Q: The target is the iron ABC transporter periplasmic-binding protein of Escherichia coli.

Target sequence: MSLTRRRFTQILASTLFLHHLPSFAQSVKFWASRTLPEAQNITRIVSAGAPADLLLLAVAPEKMVGFSSFDFARQALIPLPEHIRQFPRLGRLAGRASTLSLEGLMALHPDLVVDCGNTDETWISQARQVSEQTQIPWLLLNGKLEQSAEQLTTLGKTLGEEHRAAETSQSRQPLRW

Starting minibinder sequence: DDADDSDFEQFLEIMLIVMEALVKRKDRPLFLFVAEIMEELLKEEGEDGDDEEDEERRKFRKWVLKRLKKLKKRLRESD

Structure prediction before any mutation:
């Protein structure tokens, strides 16, 4: 008689169990719309939410049209460059409590929208739909800490603001007084 | 229901990521600015505002503050 029949039954049970596992590997590190401009052609960025506000502030504040969530004009005691402190608060595009309409977004004439948050298929589908409806290029970054270098690396490459170029440049200025 | 704890924690984690990049490139004024925002957000509530999940929140807040202290030290020691 065969020991093989018992092993076959165990292999089959293991295979069936794998077919019932939830699909947890669907998150991606980022999603970008099909029509991302080249970095030198991105000069007007709208941030979709507070996490993206801060990522853009770190990478390319000169390309921001404003903040989605922050209003720093009333915080004069904090040493912040005047042009950044004067950024208008435009409202949030992302999340359930959006305060910037799609009409308002299009009136800002952005070259790119940057968002940071969830990158599962539901969120990607929503971002794709809005990007296609508005004809605005879109970048959605994953907000998970385990991918902490990826958000800045992806954003830097997209905008032509890579770490090495910034690290070696003597012309980069910190905050201006 | 305006606040989501997971969204808040994710935001604090993004702030740490940003501050680490600012330390690496020695951007002290912007680092201190982001750090001040984080400290204001992390102001402890009353002793009592966290009866149910407060132990996990306290651990997370302490972890974030510990990370912030380490980043401030790295900034002071960088050249």
């Amino acid at each position: 008689m065969s020991l093989t029949r018992r092993r076959f039954t165990q292999i089959l049970a293991s295979t069936l169990f794998l077919h019932h596992l939830p699909s947890f590997a669907q998150s991606v590190k980022f999603w970008a719309s099909r029509t991302l401009p080249e970095a030198q052609n991105i000069t007007r960025i709208v941030s979709a939410g507070a996490p993206a506000d801060l990522l853009l502030l770190a990478v390319a504040p000169e390309k921001m049209v404003g903040f989605s969530s922050f209003d720093f004009a009333r915080q004069a005691l904090i040493p912040l460059p005047e042009h950044i402190r004067q950024f208008p608060r435009l409202g949030r595009l992302a999340g359930r409590a959006s305060t910037l309409s799609l009409e308002g977004l299009m009136a800002l004439h952005p070259d790119l929208v940057v968002d940071c948050g969830n990158t599962d298929e539901t969120w990607i589908s929503q971002a794709r739909q809005v990007s296609e409806q508005t004809q605005i290029p879109w970048l959605l970054l994953n907000g998970k800490l385990e991918q902490s270098a990826e958000q800045l690396t992806t954003l830097g490459k997209t905008l032509g603001e890579e770490h090495r170029a910034a690290e070696t440049s003597q012309s980069r200025q910190p905050l201006r007084w | 229901d305006d606040a989501d704890d997971s969204d808040f924690e994710q935001f604090l984690e993004i702030m740490l990521i940003v501050m680490e990049a600012l330390v690496k490139r020695k951007d002290r004024p912007l680092f201190l600015f982001v750090a001040e925002i984080m400290e204001e957000l992390l102001k402890e509530e009353g002793e009592d505002g966290d009866d149910e999940e407060d132990e996990e929140r306290r651990k997370f807040r302490k972890w974030v503050l510990k990370r912030l202290k380490k980043l401030k030290k790295r900034l002071r020691e960088s050249d």

A: Nothing here has been measured: the structures and all effects on binding are model predictions.

Q: What does p.Met15Phe do in the binder's first helix?

A: It is predicted to strengthen binding, and this mutant becomes the best design so far. Met15 rests against the target's Leu54, whereas Phe15 only grazes it, so the local contact does not explain the gain. The binder shifts, bringing its Gln10 to target Gly117 and its Ile17 to target Ala149, and the benefit may come from that new seating.

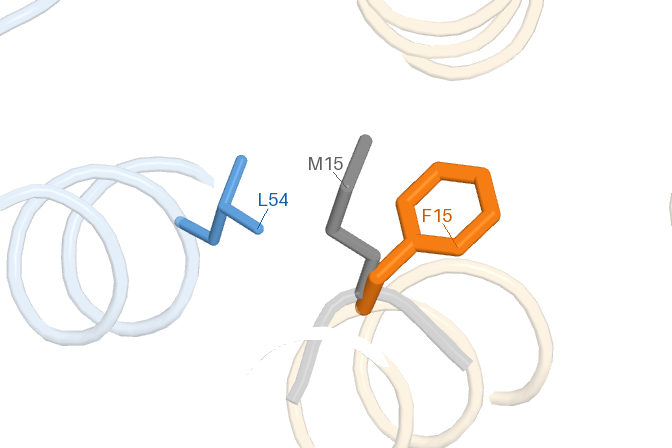
p.Met15Phe beside target Leu54, with the old side chain gray, the new one orange and target residues blue. Only one of the repeated predictions is pictured each time, with dashes for its possible hydrogen bonds; the description keeps to bonds found in a majority of the models.

Q: With Phe15 in place, what about p.Ala21Ile in the same helix?

A: Predicted affinity decreases, so Ala21 stays. Alanine scarcely reaches the target's Leu152 and Thr168, while isoleucine meets both, along with Ala58. But the binder moves, gaining some contacts while its Ile14 leaves target Gln151 and its Ile17 leaves target Ala149. In this setting, the added bulk may cost more elsewhere than it earns locally.

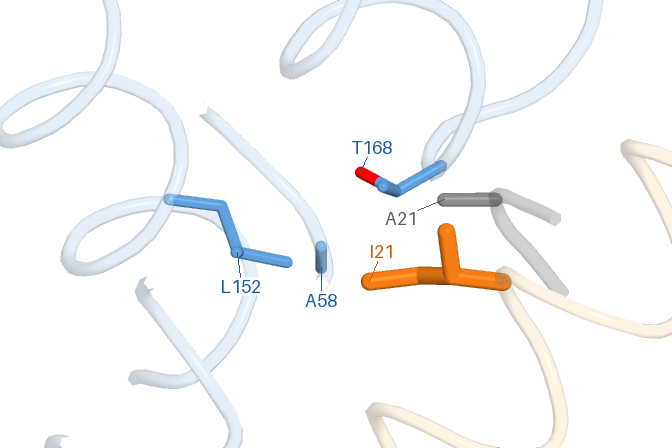
p.Ala21Ile with target Ala58, Leu152 and Thr168.

Q: How does p.Phe15Leu + p.Leu22Asp + p.Ile37Thr fare?

A: It is predicted to weaken binding greatly and is dropped. The model cannot place this mutant reliably, so its contacts are unknown. Beforehand, binder Leu22 has no stable partner, and Ile37, in the second helix, lies against target Phe70 and Phe72. Threonine offers those rings less nonpolar surface, and aspartate puts a charge near a hydrophobic patch, but the three effects cannot be separated.

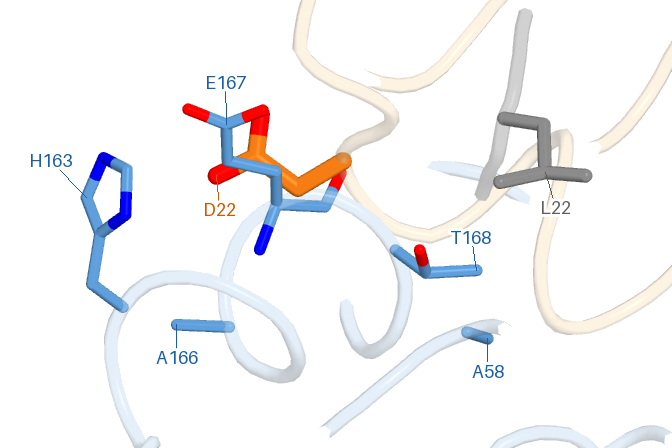
p.Leu22Asp overlaid on the earlier design's pose, near target Ala58, Glu167 and Thr168.

Q: And p.Gln10Leu + p.Ile17Ser, both in the first helix?

A: Predicted affinity falls, and neither is kept. In a shifted pose, binder residue 10 retains target Gly143 and trades Gly117 for Lys144. Binder Ile17 covers target Ala149 and Leu152, while Ser17 reaches only Ser148. Losing that hydrophobic cover is a plausible cause, though Leu10 may contribute.

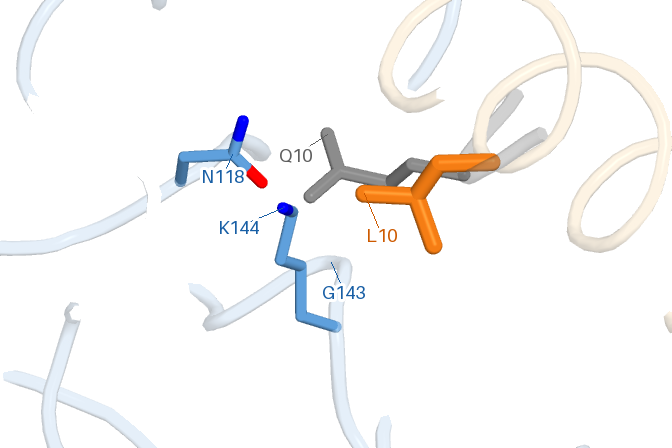
p.Gln10Leu near target Asn118, Gly143 and Lys144, with the old binder overlaid on the new pose.

Q: What happens with p.Gln10Leu + p.Ala21Asp + p.Glu36Phe?

A: Predicted affinity drops sharply, and the mutant is set aside. It has no trustworthy placement. In the best design so far, Gln10 meets target Gly117 and Gly143, Ala21 lies close to target Leu152, and Glu36 touches target Ile78. Burying an aspartate beside leucine could be costly, but it is not tested alone.

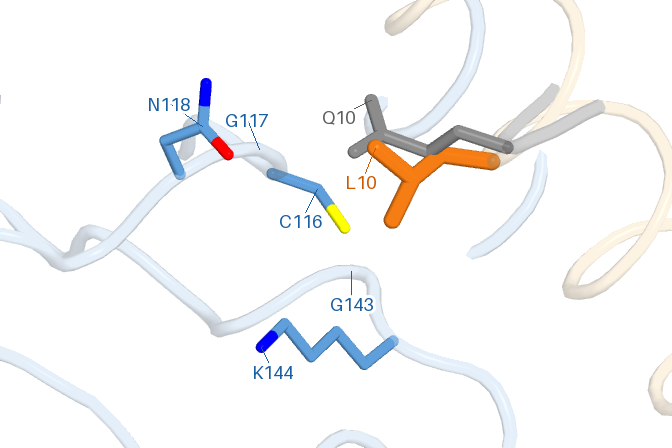
p.Gln10Leu with target Gly117, Gly143 and Lys144.

Q: What is the result of p.Leu16Thr + p.Glu20Tyr + p.Leu22Met?

A: These first-helix substitutions are predicted to weaken binding severely and are discarded. Binder Leu16 and Glu20 only brush target Leu175 and Thr168, respectively, and Leu22 has no consistent contact. Such light contacts do not account for the loss, and the mutant's pose is too uncertain to help.

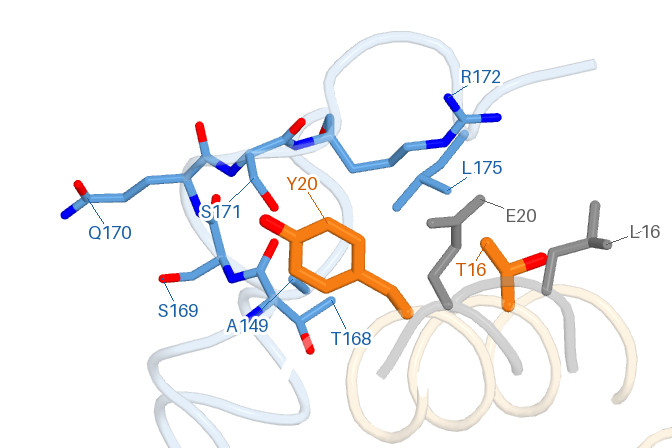
p.Glu20Tyr and p.Leu16Thr overlaid on the earlier design's pose, near target Thr168, Ser171 and Leu175.

Q: How about p.Leu30Arg + p.Glu36Asp in the second helix?

A: There is a large decrease in predicted affinity, so the best design so far stands. No dependable pose emerges. Binder Leu30 sits at the edge of target Leu57 and Ile84, nonpolar neighbors that would probably suit a charged arginine poorly. Aspartate is also shorter than Glu36, which touches target Ile78, and less favorable in a helix. Either could matter.

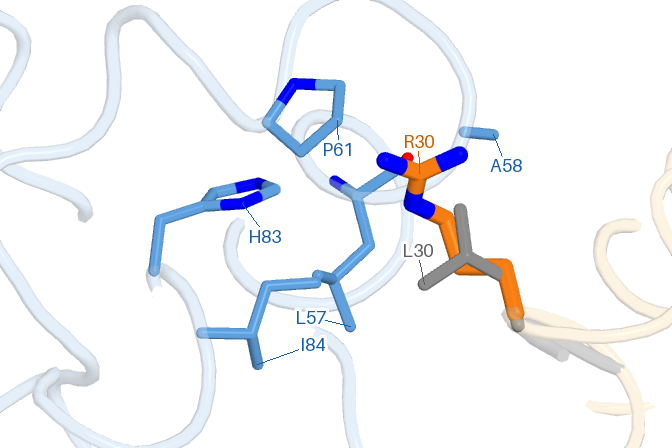
p.Leu30Arg overlaid on the earlier design's pose, near target Leu57 and Ile84.

Q: What does p.Phe11Tyr do in the first helix?

A: It is predicted to weaken binding and is not retained. Binder Phe11 nestles among target Ala50, Pro51, Leu54 and Phe70. Tyrosine keeps only Pro51 as the binder shifts. The added hydroxyl probably fits badly in this snug, nonpolar site.

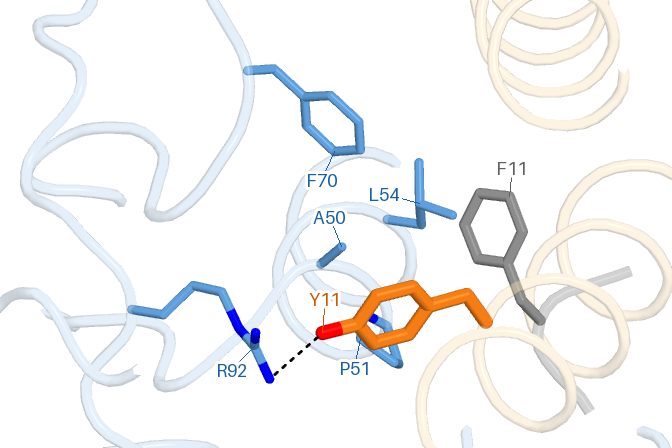
p.Phe11Tyr with target Ala50, Pro51, Leu54 and Phe70.

Q: And p.Phe11Trp?

A: Predicted affinity decreases, so Phe11 remains. Tryptophan holds target Ala50 and Pro51 but loses Leu54 and Phe70. The displaced binder gains a hydrogen bond from its Asp1 backbone to target Arg96, while its Gln10 leaves target Gly117. Together with tyrosine, this suggests little room for anything larger than phenylalanine.

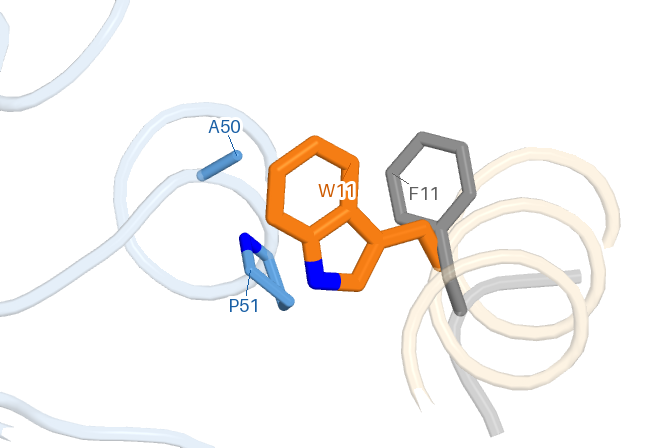
p.Phe11Trp beside target Ala50 and Pro51, with the old binder overlaid on the new pose.

Q: What comes of p.Lys24Tyr + p.Arg25Leu + p.Arg74Ala?

A: The combination is predicted to weaken binding greatly and is rejected. It cannot be positioned with confidence. Binder Arg25 hydrogen-bonds to the backbone of target Ala58 and lies along target Arg164, and a leucine side chain cannot make that bond. Binder Lys24 just skims target Glu167, and the binder's own Arg74, in the third helix, has no lasting target contact. The lost bond is a reasonable suspect, though unproven.

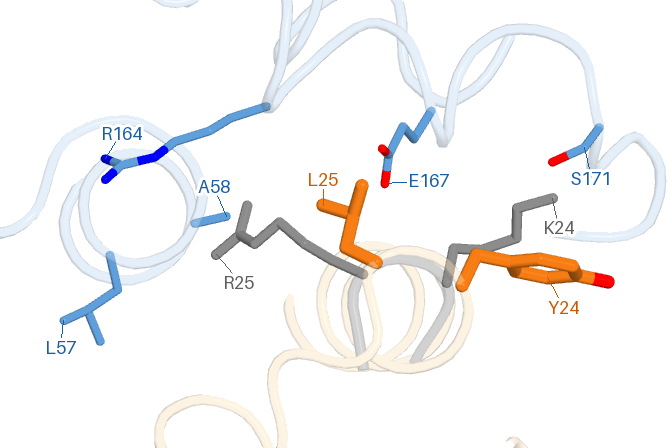
p.Arg25Leu and p.Lys24Tyr overlaid on the earlier design's pose, near target Ala58, Arg164 and Glu167.

Q: What about p.Leu22Phe in the first helix?

A: Predicted affinity increases, making this the best design so far. Where leucine has no regular partner, the longer aromatic side chain reaches target Leu57 and Ala58, probably covering nonpolar surface that was left unused. The pose also adjusts: binder Phe33 and Ile37 gain target Gln75, while binder Gln10 and Glu36 lose target Gly117 and Ile78, respectively.

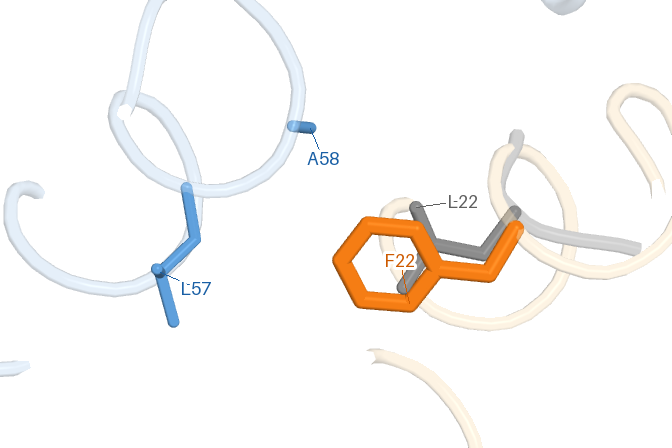
p.Leu22Phe with target Leu57 and Ala58.

Q: With Phe15 and Phe22 carried forward, how does p.Ile17Leu + p.Leu30Val + p.Phe60Ser do?

A: It is predicted to weaken binding, and all three revert. As the binder shifts, its Leu17 keeps target Leu152 but loses Arg172, and its Val30 settles against target Leu57. In the third helix, Phe60 lies against target Trp177, which serine no longer holds. That missing aromatic contact may explain part of the decrease.

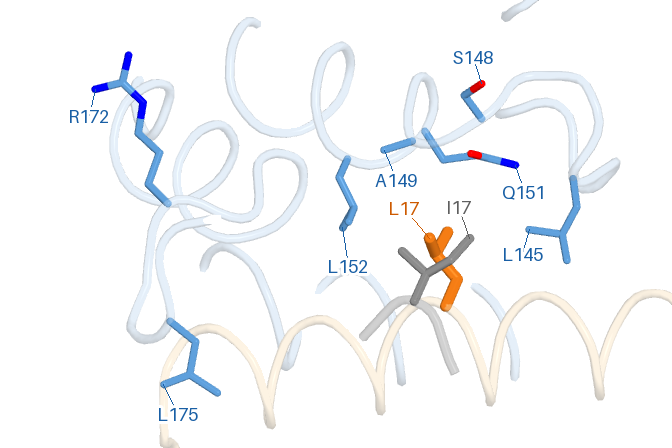
p.Ile17Leu with target Leu152, Arg172 and Leu175.

Q: And p.Ile14Val + p.Phe22Ile + p.Leu32Phe?

A: Predicted affinity falls steeply, so none is adopted. Binder Val14 retains target Pro51, Leu54 and Leu55 but lacks isoleucine's contacts with Cys116 and Gln151. Binder Ile22 loses target Leu57 and Ala58, and Phe32 finds no stable partner where Leu32 grazed target Ile78. The pose changes too. Shortening two hydrophobic side chains at the interface is a likely cause, with the shares unknown.

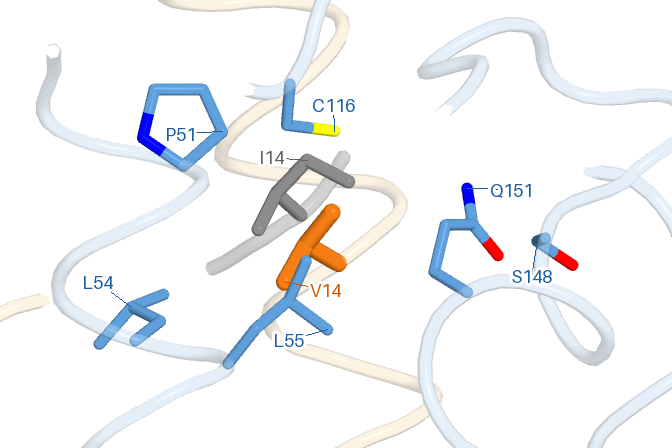
p.Ile14Val with target Pro51, Leu54, Leu55, Cys116 and Gln151.

Q: What does p.Glu20Tyr do alone?

A: It is predicted to weaken binding greatly, and Glu20 is kept. In the best design so far, this glutamate hydrogen-bonds to target Ser171. Tyrosine lies against Ser171, Pro174 and Leu175 without that bond. The binder moves, its Ile17 leaving target Leu152 and its Val18 leaving target Leu55. The ring seems to gain peripheral contact at the expense of central packing, and may also have contributed to the earlier triple mutant's decline.

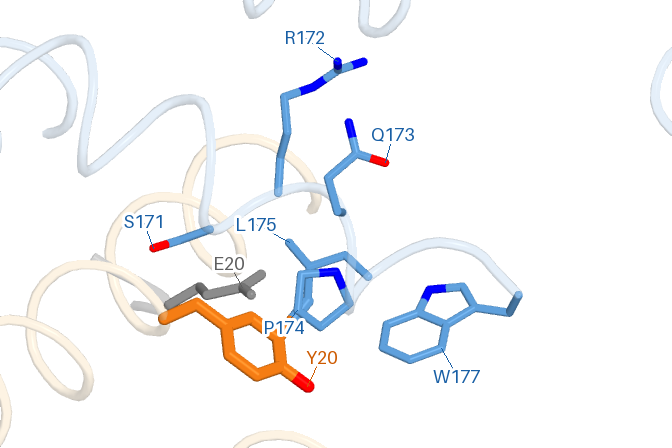
p.Glu20Tyr with target Ser171, Pro174 and Leu175.

Q: How does p.Glu13Gln + p.Ala21Ile fare?

A: The pair is predicted to strengthen binding and gives the best design so far. Binder Gln13 keeps glutamate's contact with target Leu175 while shedding the charge, and Ile21 adds target Ala58 to Thr168. The helix resettles, with binder Ile14 gaining target Gly143 and Leu145, and binder Ile17 exchanging target Leu152 for Leu145. Ile21 lowered predicted affinity earlier, but Phe22 and Gln13 are now present. Its effect may depend on those neighbors, or Gln13 may outweigh it.

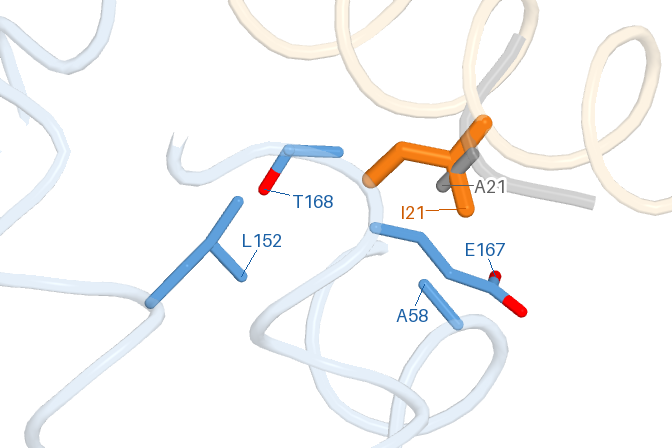
p.Ala21Ile with target Ala58, Leu152, Glu167 and Thr168.

Q: Building on that, what about p.Phe11Leu + p.Ile37Glu + p.Glu40Asp?

A: Predicted affinity increases, and all three are kept. Binder Leu11 holds target Ala50 and Pro51 but releases Leu54, while binder Phe15 gains target Leu54 and Phe70, perhaps using the space freed. Binder Glu37 keeps target Phe70 but loses Gln75. Binder Asp40 preserves the salt bridge to target Arg74 and now also nestles against it. Elsewhere, binder Pro29 gains target Pro79, and Ile21 loses target Ala58. No single substitution can be credited.

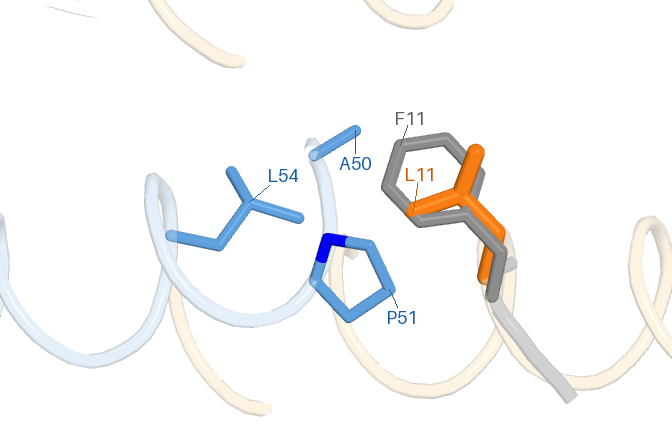
p.Phe11Leu with target Ala50, Pro51 and Leu54.

Q: Which design is best overall?

A: The one carrying p.Phe11Leu + p.Glu13Gln + p.Met15Phe + p.Ala21Ile + p.Leu22Phe + p.Ile37Glu + p.Glu40Asp. Its predicted affinity is far above the starting design's, and its interface is modelled with confidence.

Final sequence: DDADDSDFEQLLQIFLIVMEIFVKRKDRPLFLFVAEEMEDLLKEEGEDGDDEEDEERRKFRKWVLKRLKKLKKRLRESD

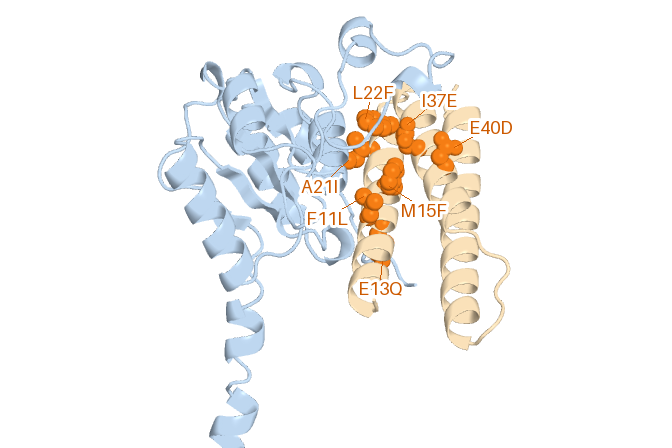
The final complex, with the target pale blue, the binder pale orange and side chains that differ from the start as orange spheres.

Q: What does this target want from a binder?

A: The predictions favor a hydrophobic face along the first helix. Binder Leu11, Ile14, Phe15, Val18 and Phe22 cover the target's stretch from Ala50 to Ala58, and Ile17 meets target Leu145. The phenylalanines at 15 and 22 each help as single substitutions. In the second helix, Leu30 meets target Leu57 and Phe33 sits among target Phe67, Phe70, Phe72, Ile78 and Leu80. In the third, Phe60 and Trp63 lie against target Trp177.

Around this face, the predictions favor keeping binder Glu20, Arg25 for its hydrogen bond to the target's Ala58 backbone, and an acidic residue 40 opposite target Arg74. They disfavor tyrosine or tryptophan at binder position 11 and tyrosine at 20. Less certainly, since the evidence comes from combined substitutions, they disfavor shrinking residues 14, 17, 22 or 60 and placing charges at 21, 22 or 30. Extra bulk at 21 is best judged together with its neighbors.